The starting design is a 71-residue minibinder that lays two helices across the β-strands of a single-stranded DNA-binding protein from an Actinomycetes bacterium.

Target sequence: MNGLNQFVLLGNLSRDPEIKYTNEGLAITDLRIAVNKRWRDKDGNENENVDFFNVTAWNRLAENCAGKLKKGDRVIISGRLNHRSFDTKDGKKINIMNIVADVVAPSLEFSLPDLSSENNALSESADSEVRLD

Starting binder sequence: GSSNVLSRREPVEWRFRILAEQIRKQAREQGMTDDQAVEVARQFVDALARDAGVDPASFSDDLVRRIALGQ

The predicted pose of the binder on its target:
Amino acid sequence: MNGLNQFVLLGNLSRDPEIKYTNEGLAITDLRIAVNKRWRDKDGNENENVDFFNVTAWNRLAENCAGKLKKGDRVIISGRLNHRSFDTKDGKKINIMNIVADVVAPSLEFSLPDLSSENNALSESADSEVRLD
Amino acid sequence: GSSNVLSRREPVEWRFRILAEQIRKQAREQGMTDDQAVEVARQFVDALARDAGVDPASFSDDLVRRIALGQ
């Protein structure tokens, strides 16, 4: 049976997208996504943590993300997790993991993204407490 | 400066900050020579380029060296 490689994130951009071009002009955009996670431990205490993920977008998706998204935007990303192992001649091994986006979509979870950003008292911009880089 | 200027179309050097940190951290932990680290960085960059349908040569040797060594 074939395996499955699907990676899905829902979170907020922790910074504006960073677009770069190769010498041949191909676009690559780095998206840094803050994913808040809240959980209750066995003592009943609420805990909160933020994980940061870097997601790579290529080509037209890269240009669209860089042109249309900004810090704080909430998005859902579907893509895949690349894991590659590389060996040195003397047997050392490096493992590299990165997420490659196939689809990036704005989330309508809190507000209508194209008409207004004020779903409540304009305090959503304060969610940028994801400054912990 | 966090405005919408990120869409400038100028060619810029690659900034694979997180990936570069992974390569350099593991290279240091394993006692890799600079040549070994560069070899791994080239392999990684080449694999990414192929996955995106991009010619691997579009990533210059200087970029690969900066990824591997932090130059």

The binder's first helix runs along the sheet, with Trp14 on the target's Ile28, Ile18 on its Asn54, and Leu19 and Ile23 on its Ile96. Further along, binder Gln22, Gln26 and Gln30 hydrogen-bond to the target backbone at Met97, Asn95 and Lys93. The second helix brings Val40, Gln43 and Phe44 onto a hydrophobic patch made of target Phe86, Ile94 and Ile96, and its Asp51 forms a salt bridge with target Arg84. Every structure and outcome here comes from a prediction model, and no binding has been measured.

The first variant is Phe44Met/Ser58Ala. Phe44, in the second helix, rests against the target's Phe86 and Ile96, while Ser58, in a loop, only grazes its Asn23 and Glu24. The variant ranks far higher and becomes the baseline. Met44 keeps the partners of the old ring, and Ala58 makes no lasting contact. The binder also shifts, so that Trp14 reaches target Thr29 and Ile23 leaves target Ile96. A flexible methionine may settle into the patch more easily than a rigid ring, though the two substitutions cannot be credited separately.

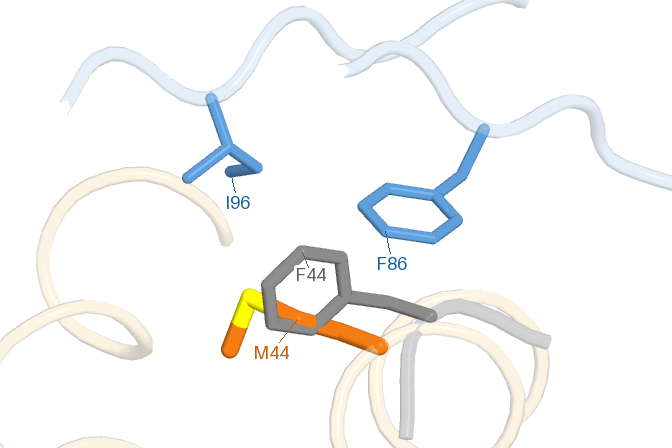
Phe44Met beside target Phe86 and Ile96, with the old binder laid onto the new pose, the old side chain in gray, the new one in orange and target residues in blue. Throughout, dashed lines are the polar contacts of just the one model drawn; the text counts only contacts that most of the models share.

Asn4Gln/Ala27Glu changes two residues with little direct contact: Asn4, in the N-terminal loop, brushes target Asn23, and Ala27, in the first helix, just reaches target Ile94. This variant ranks far lower, and the model can no longer place the binder with confidence. A carboxylate crowded against the hydrophobic Ile94 is a plausible cause, although Gln4 may contribute.

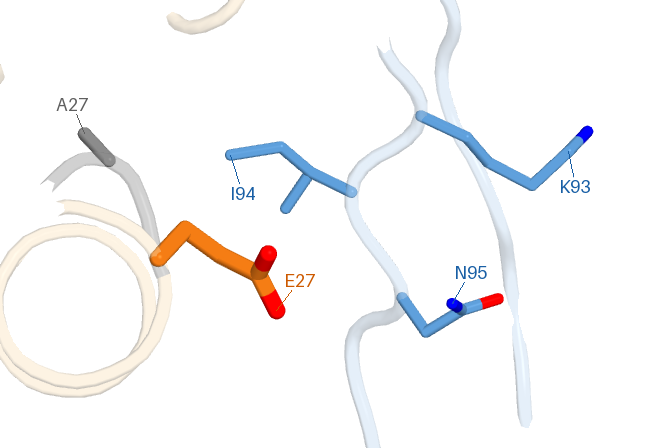
Ala27Glu near target Lys93, Ile94 and Asn95, with the variant laid onto the earlier pose.

Arg8Leu/Ala27Ile puts a branched hydrophobic residue at the same spot beside target Ile94, and also replaces Arg8, which skims target Asn23 from the start of the first helix. It too ranks far lower, with no reliable placement. Since both a charged and a nonpolar replacement fare badly, position 27 may simply have room for only a small side chain. Neither was tested alone, however.

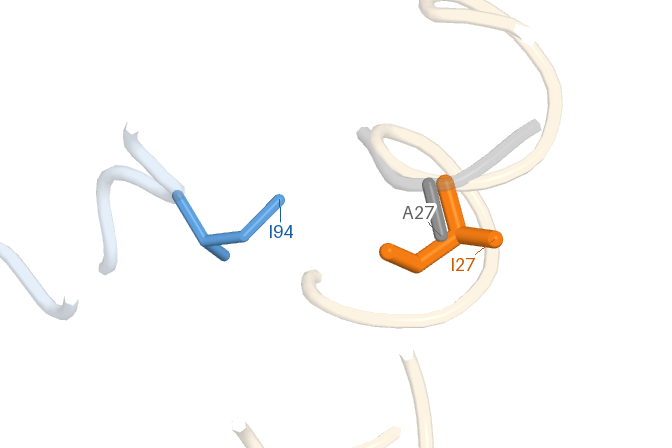
Ala27Ile next to target Ile94.

Val40Glu/Gln43Leu alters the second helix, where Val40 sits against target Phe86 and Ile94, and Gln43 lies on Phe86 while hydrogen-bonding to the backbone of target Asp87. The result ranks far below the baseline, and its binding mode is uncertain. Either substitution could be responsible: glutamate would bring charge into the hydrophobic patch, and leucine cannot make the glutamine's hydrogen bond.

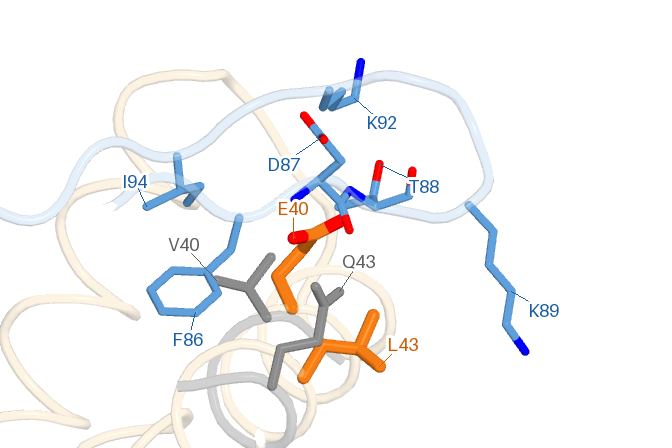
Val40Glu/Gln43Leu laid onto the earlier pose, with target Phe86, Asp87, Thr88, Lys89, Lys92 and Ile94.

In Glu21Pro/Asp51Trp, the first helix gives up a glutamate in glancing contact with target Arg32 and Asn54, and the second gives up the aspartate paired with target Arg84. The variant ranks lower. Neither new residue holds a contact with the target, so the tryptophan does not make up for the salt bridge by stacking on the arginine. Proline, lacking a backbone NH, probably also strains the middle of the first helix.

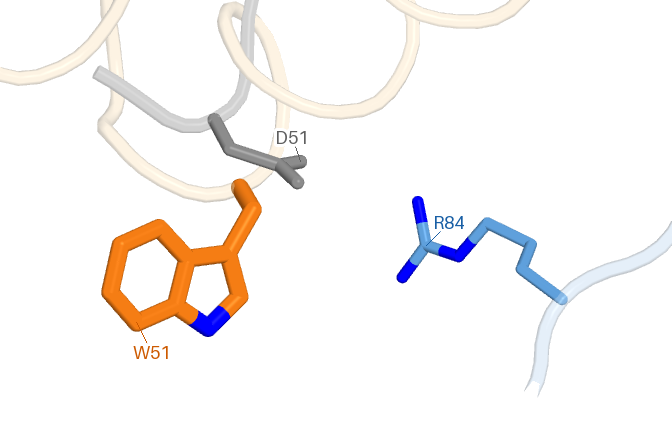
Asp51Trp and target Arg84.

Glu10Tyr/Ala47Glu follows. In the baseline, Glu10 of the first helix forms a salt bridge with target Lys20, and Ala47 of the second fits against target Arg84 and Phe86. This pair ranks far lower and yields no trustworthy complex. Tyrosine removes the charge that matched Lys20. A glutamate might seem a good partner for Arg84, but it may be too large and polar for the space beside Phe86. The effects cannot be separated.

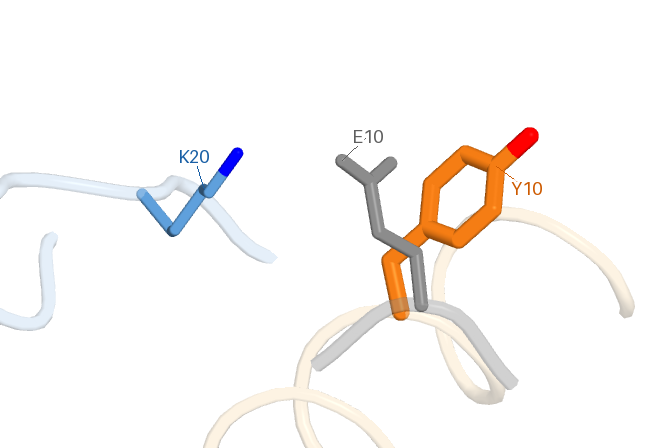
Glu10Tyr near target Lys20, with the variant laid onto the earlier pose.

Ser7Leu/Ile18Asn replaces a loop serine at the fringe of target Asn23 and a first-helix isoleucine that lies against target Asp30 and Asn54. It ranks lower. Leu7 finds no steady partner, and Asn18 makes only faint contact with target Asn54 and Met97. The binder moves: Trp14 comes off target Ile28 and Thr29, and Arg17 approaches the like-charged target Arg15, although Ile23 and Ala52 pick up target Ile96 and Trp58. Even among polar neighbors, the bulk of Ile18 seems to help seat the helix.

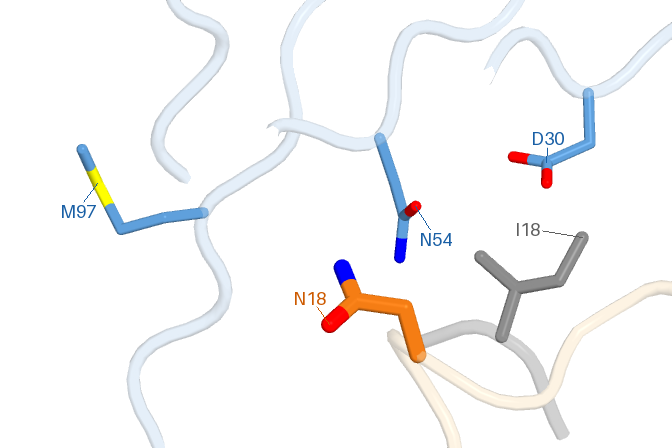
Ile18Asn with target Asp30, Asn54 and Met97.

Gln22Tyr/Ile23Met changes adjacent residues in the first helix. Gln22 lies over target Ile96 and Met97 and hydrogen-bonds to the Met97 backbone, while Ile23 touches target Ile94. The variant ranks far lower, without a dependable pose. A glutamine amide is well suited to the exposed backbone of a strand, and a bulky tyrosine is unlikely to reproduce that geometry. Met23 may also disturb the packing.

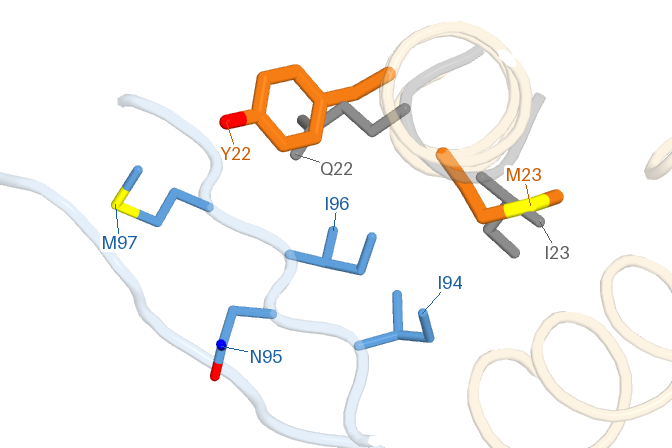
Gln22Tyr/Ile23Met alongside target Ile94, Asn95, Ile96 and Met97.

Leu19Met is a single, conservative substitution at a first-helix residue that contacts target Ile96 and Asn98. It ranks lower than the baseline. Met19 keeps Asn98 but loses Ile96, and binder Ile23 slips off target Ile94. Being hydrophobic is apparently not enough here, and leucine's branched shape probably fits against Ile96 better than an unbranched chain does.

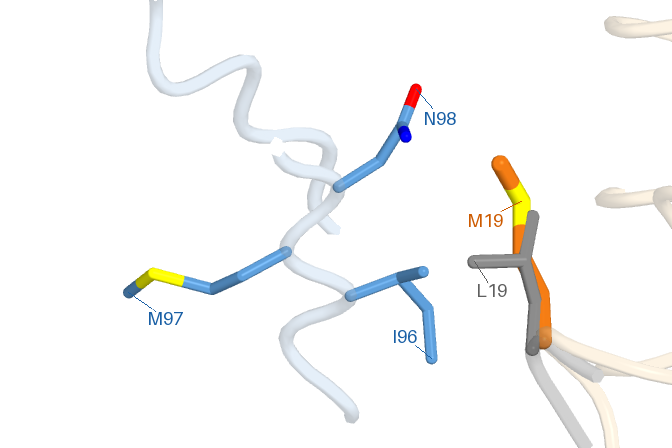
Leu19Met with target Ile96, Met97 and Asn98.

Glu21Ser shortens the first-helix glutamate that only lightly touches target Arg32 and Asn54. This variant also ranks lower. Ser21 has no stable contact. Elsewhere, binder Glu10 gains hydrogen bonds to target Thr22 and the Glu24 backbone, while Trp14 loses target Thr29 and Ile23 loses target Ile94. Serine, like proline, removes a negative charge near Arg32 and favors a helix less than glutamate does, and either property could explain why such a marginal residue matters.

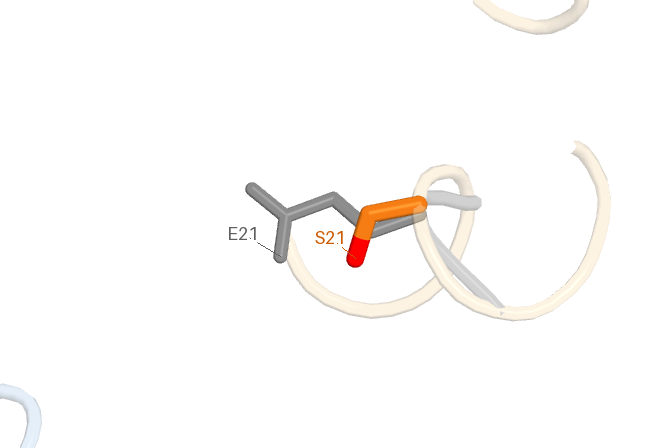
Glu21Ser, with the old binder laid onto the new pose and no target residue close enough to be drawn.

Gln30Arg/Val40Phe enlarges two side chains. Gln30, at the end of the first helix, hydrogen-bonds to the backbone of target Lys93, and Val40 nestles against target Phe86 and Ile94. The combination ranks far lower and cannot be docked convincingly. Arginine would bring positive charge close to target Lys92 and Lys93, and phenylalanine may overfill the valine's space. Together with the Val40Glu variant, this hints that position 40 needs a compact nonpolar residue, though both came with a second substitution.

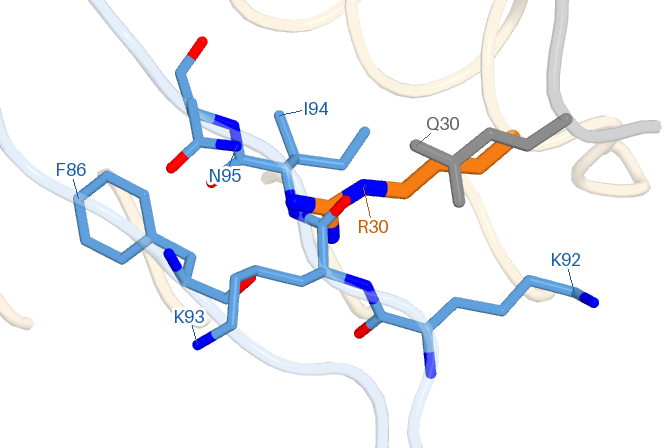
Gln30Arg laid onto the earlier pose, with target Phe86, Lys92, Lys93, Ile94 and Asn95.

Asp51Arg, on its own, reverses the charge of the binder residue that forms the salt bridge with target Arg84. It ranks far lower, and the model finds no pose it is sure of. The likely reason is that attraction has become repulsion. That fits the milder drop of the variant carrying Trp51, which removed the negative charge without adding a positive one.

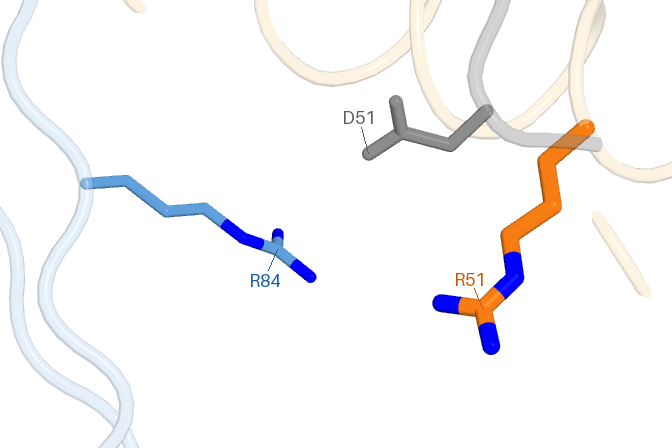
Asp51Arg and target Arg84.

Leu19Arg/Met44Lys places a basic residue in each helix, where Leu19 touches target Ile96 and Asn98 and Met44 touches target Phe86 and Ile96. The variant ranks far below the baseline, with its placement unresolved. Both charges would have to shed water to lie against Ile96, with target Arg84 nearby, which is probably costly in the hydrophobic center of the interface.

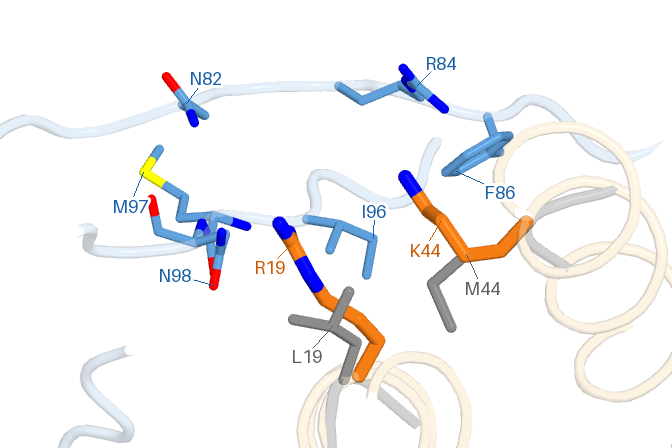
Leu19Arg/Met44Lys laid onto the earlier pose, with target Asn82, Arg84, Phe86, Ile96, Met97 and Asn98.

Pro11Phe replaces a proline near the start of the first helix that rests on target Thr22. It ranks higher and becomes the new baseline. Phe11 keeps Thr22 and reaches target Ile28 and Trp58 as well. The N-terminal loop also engages: binder Asn4 and Leu6 form backbone-to-backbone hydrogen bonds with target Tyr21, and Leu6 leans on target Lys20. Trp14 loses target Thr29 and Ile23 loses target Ile94. The gain probably comes from the ring covering hydrophobic surface that proline could not reach, helped by the pairing of the loop with the target strand.

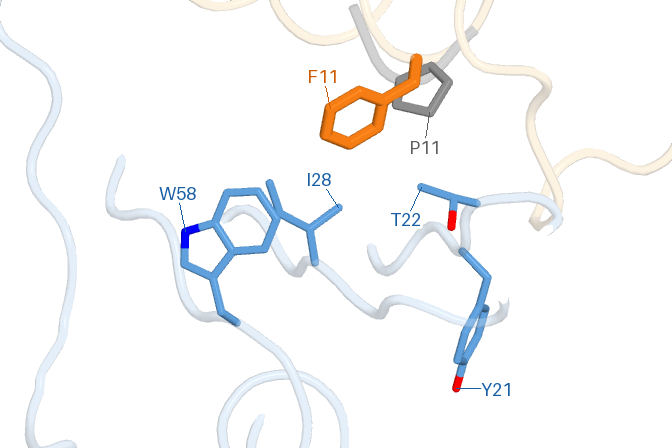
Pro11Phe with target Tyr21, Thr22, Ile28 and Trp58.

Ala41Gly/Met44Leu is made on that baseline. Both positions are in the second helix, where Ala41 has no regular contact with the target and Met44 lies against target Phe86 and Ile96. The variant ranks higher, and both substitutions are carried forward. Gly41 stays clear of the target and Leu44 keeps the methionine's partners, so the contacts do not explain the gain. Leucine may fill the space more snugly, but a contribution from the glycine cannot be excluded.

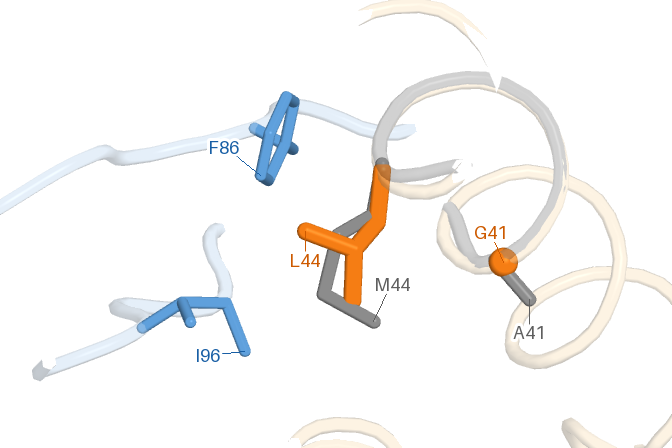
Met44Leu/Ala41Gly with target Phe86 and Ile96.

Arg15Leu/Leu44Gln exchanges polar and nonpolar character at two sites. Arg15, in the first helix, hydrogen-bonds to target Thr56 and Asn98, and Leu44 sits on target Phe86 and Ile96. This variant ranks lower. Leu15 makes no persistent contact, whereas Gln44 still touches Phe86 and Ile96, and binder Ala47 gains target Arg84. The lost hydrogen bonds, a polar amide on the hydrophobic patch, or both could account for the drop.

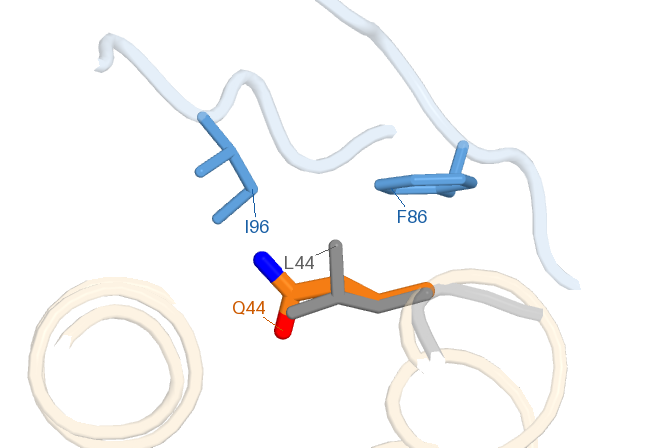
Leu44Gln with target Phe86 and Ile96.

The best design is therefore the baseline reached with Ala41Gly/Met44Leu, which differs from the start by Pro11Phe/Ala41Gly/Phe44Leu/Ser58Ala. It ranks far higher than the starting design, and its interface is predicted with confidence.

Final binder sequence: GSSNVLSRREFVEWRFRILAEQIRKQAREQGMTDDQAVEVGRQLVDALARDAGVDPAAFSDDLVRRIALGQ

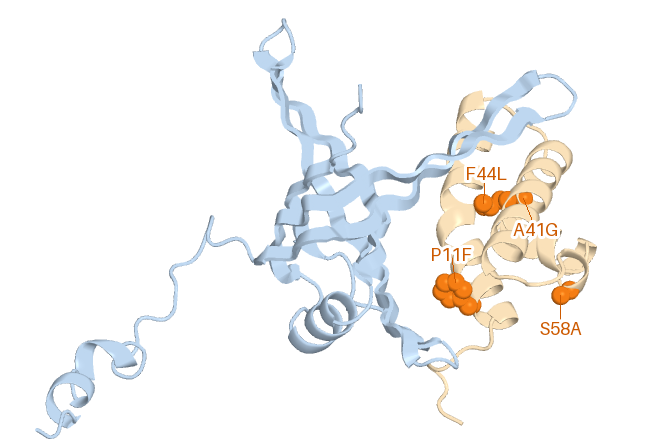
The final complex, with the target in pale blue, the binder in pale orange and the side chains that differ from the start as orange spheres.

For this target, the predictions favor a closely fitted aliphatic surface over its Phe86, Ile94 and Ile96, supplied by binder Leu19, Ile23, Val40 and Leu44. They favor an aromatic residue at binder position 11, against target Ile28 and Trp58, with Trp14 and Ile18 covering the neighboring sheet and the N-terminal loop pairing with the backbone at target Tyr21 and Asn23. Around this core, the best model has binder Gln22, Gln26, Gln30 and Gln43 hydrogen-bonding to target backbone, and binder Arg15 bonding to target Thr56 and Asn98. Acidic residues are preferred at binder positions 51 and 21, which in that model form salt bridges with target Arg84 and Arg32.

The predictions disfavor positive charge facing Arg84, and even a modest change of shape at binder position 19. Less firmly, because the evidence comes from paired substitutions, they argue against charged or polar residues on the hydrophobic patch, larger side chains at binder positions 27, 40 and 47, proline in the middle of the first helix, and giving up the glutamines that hold the target's backbone.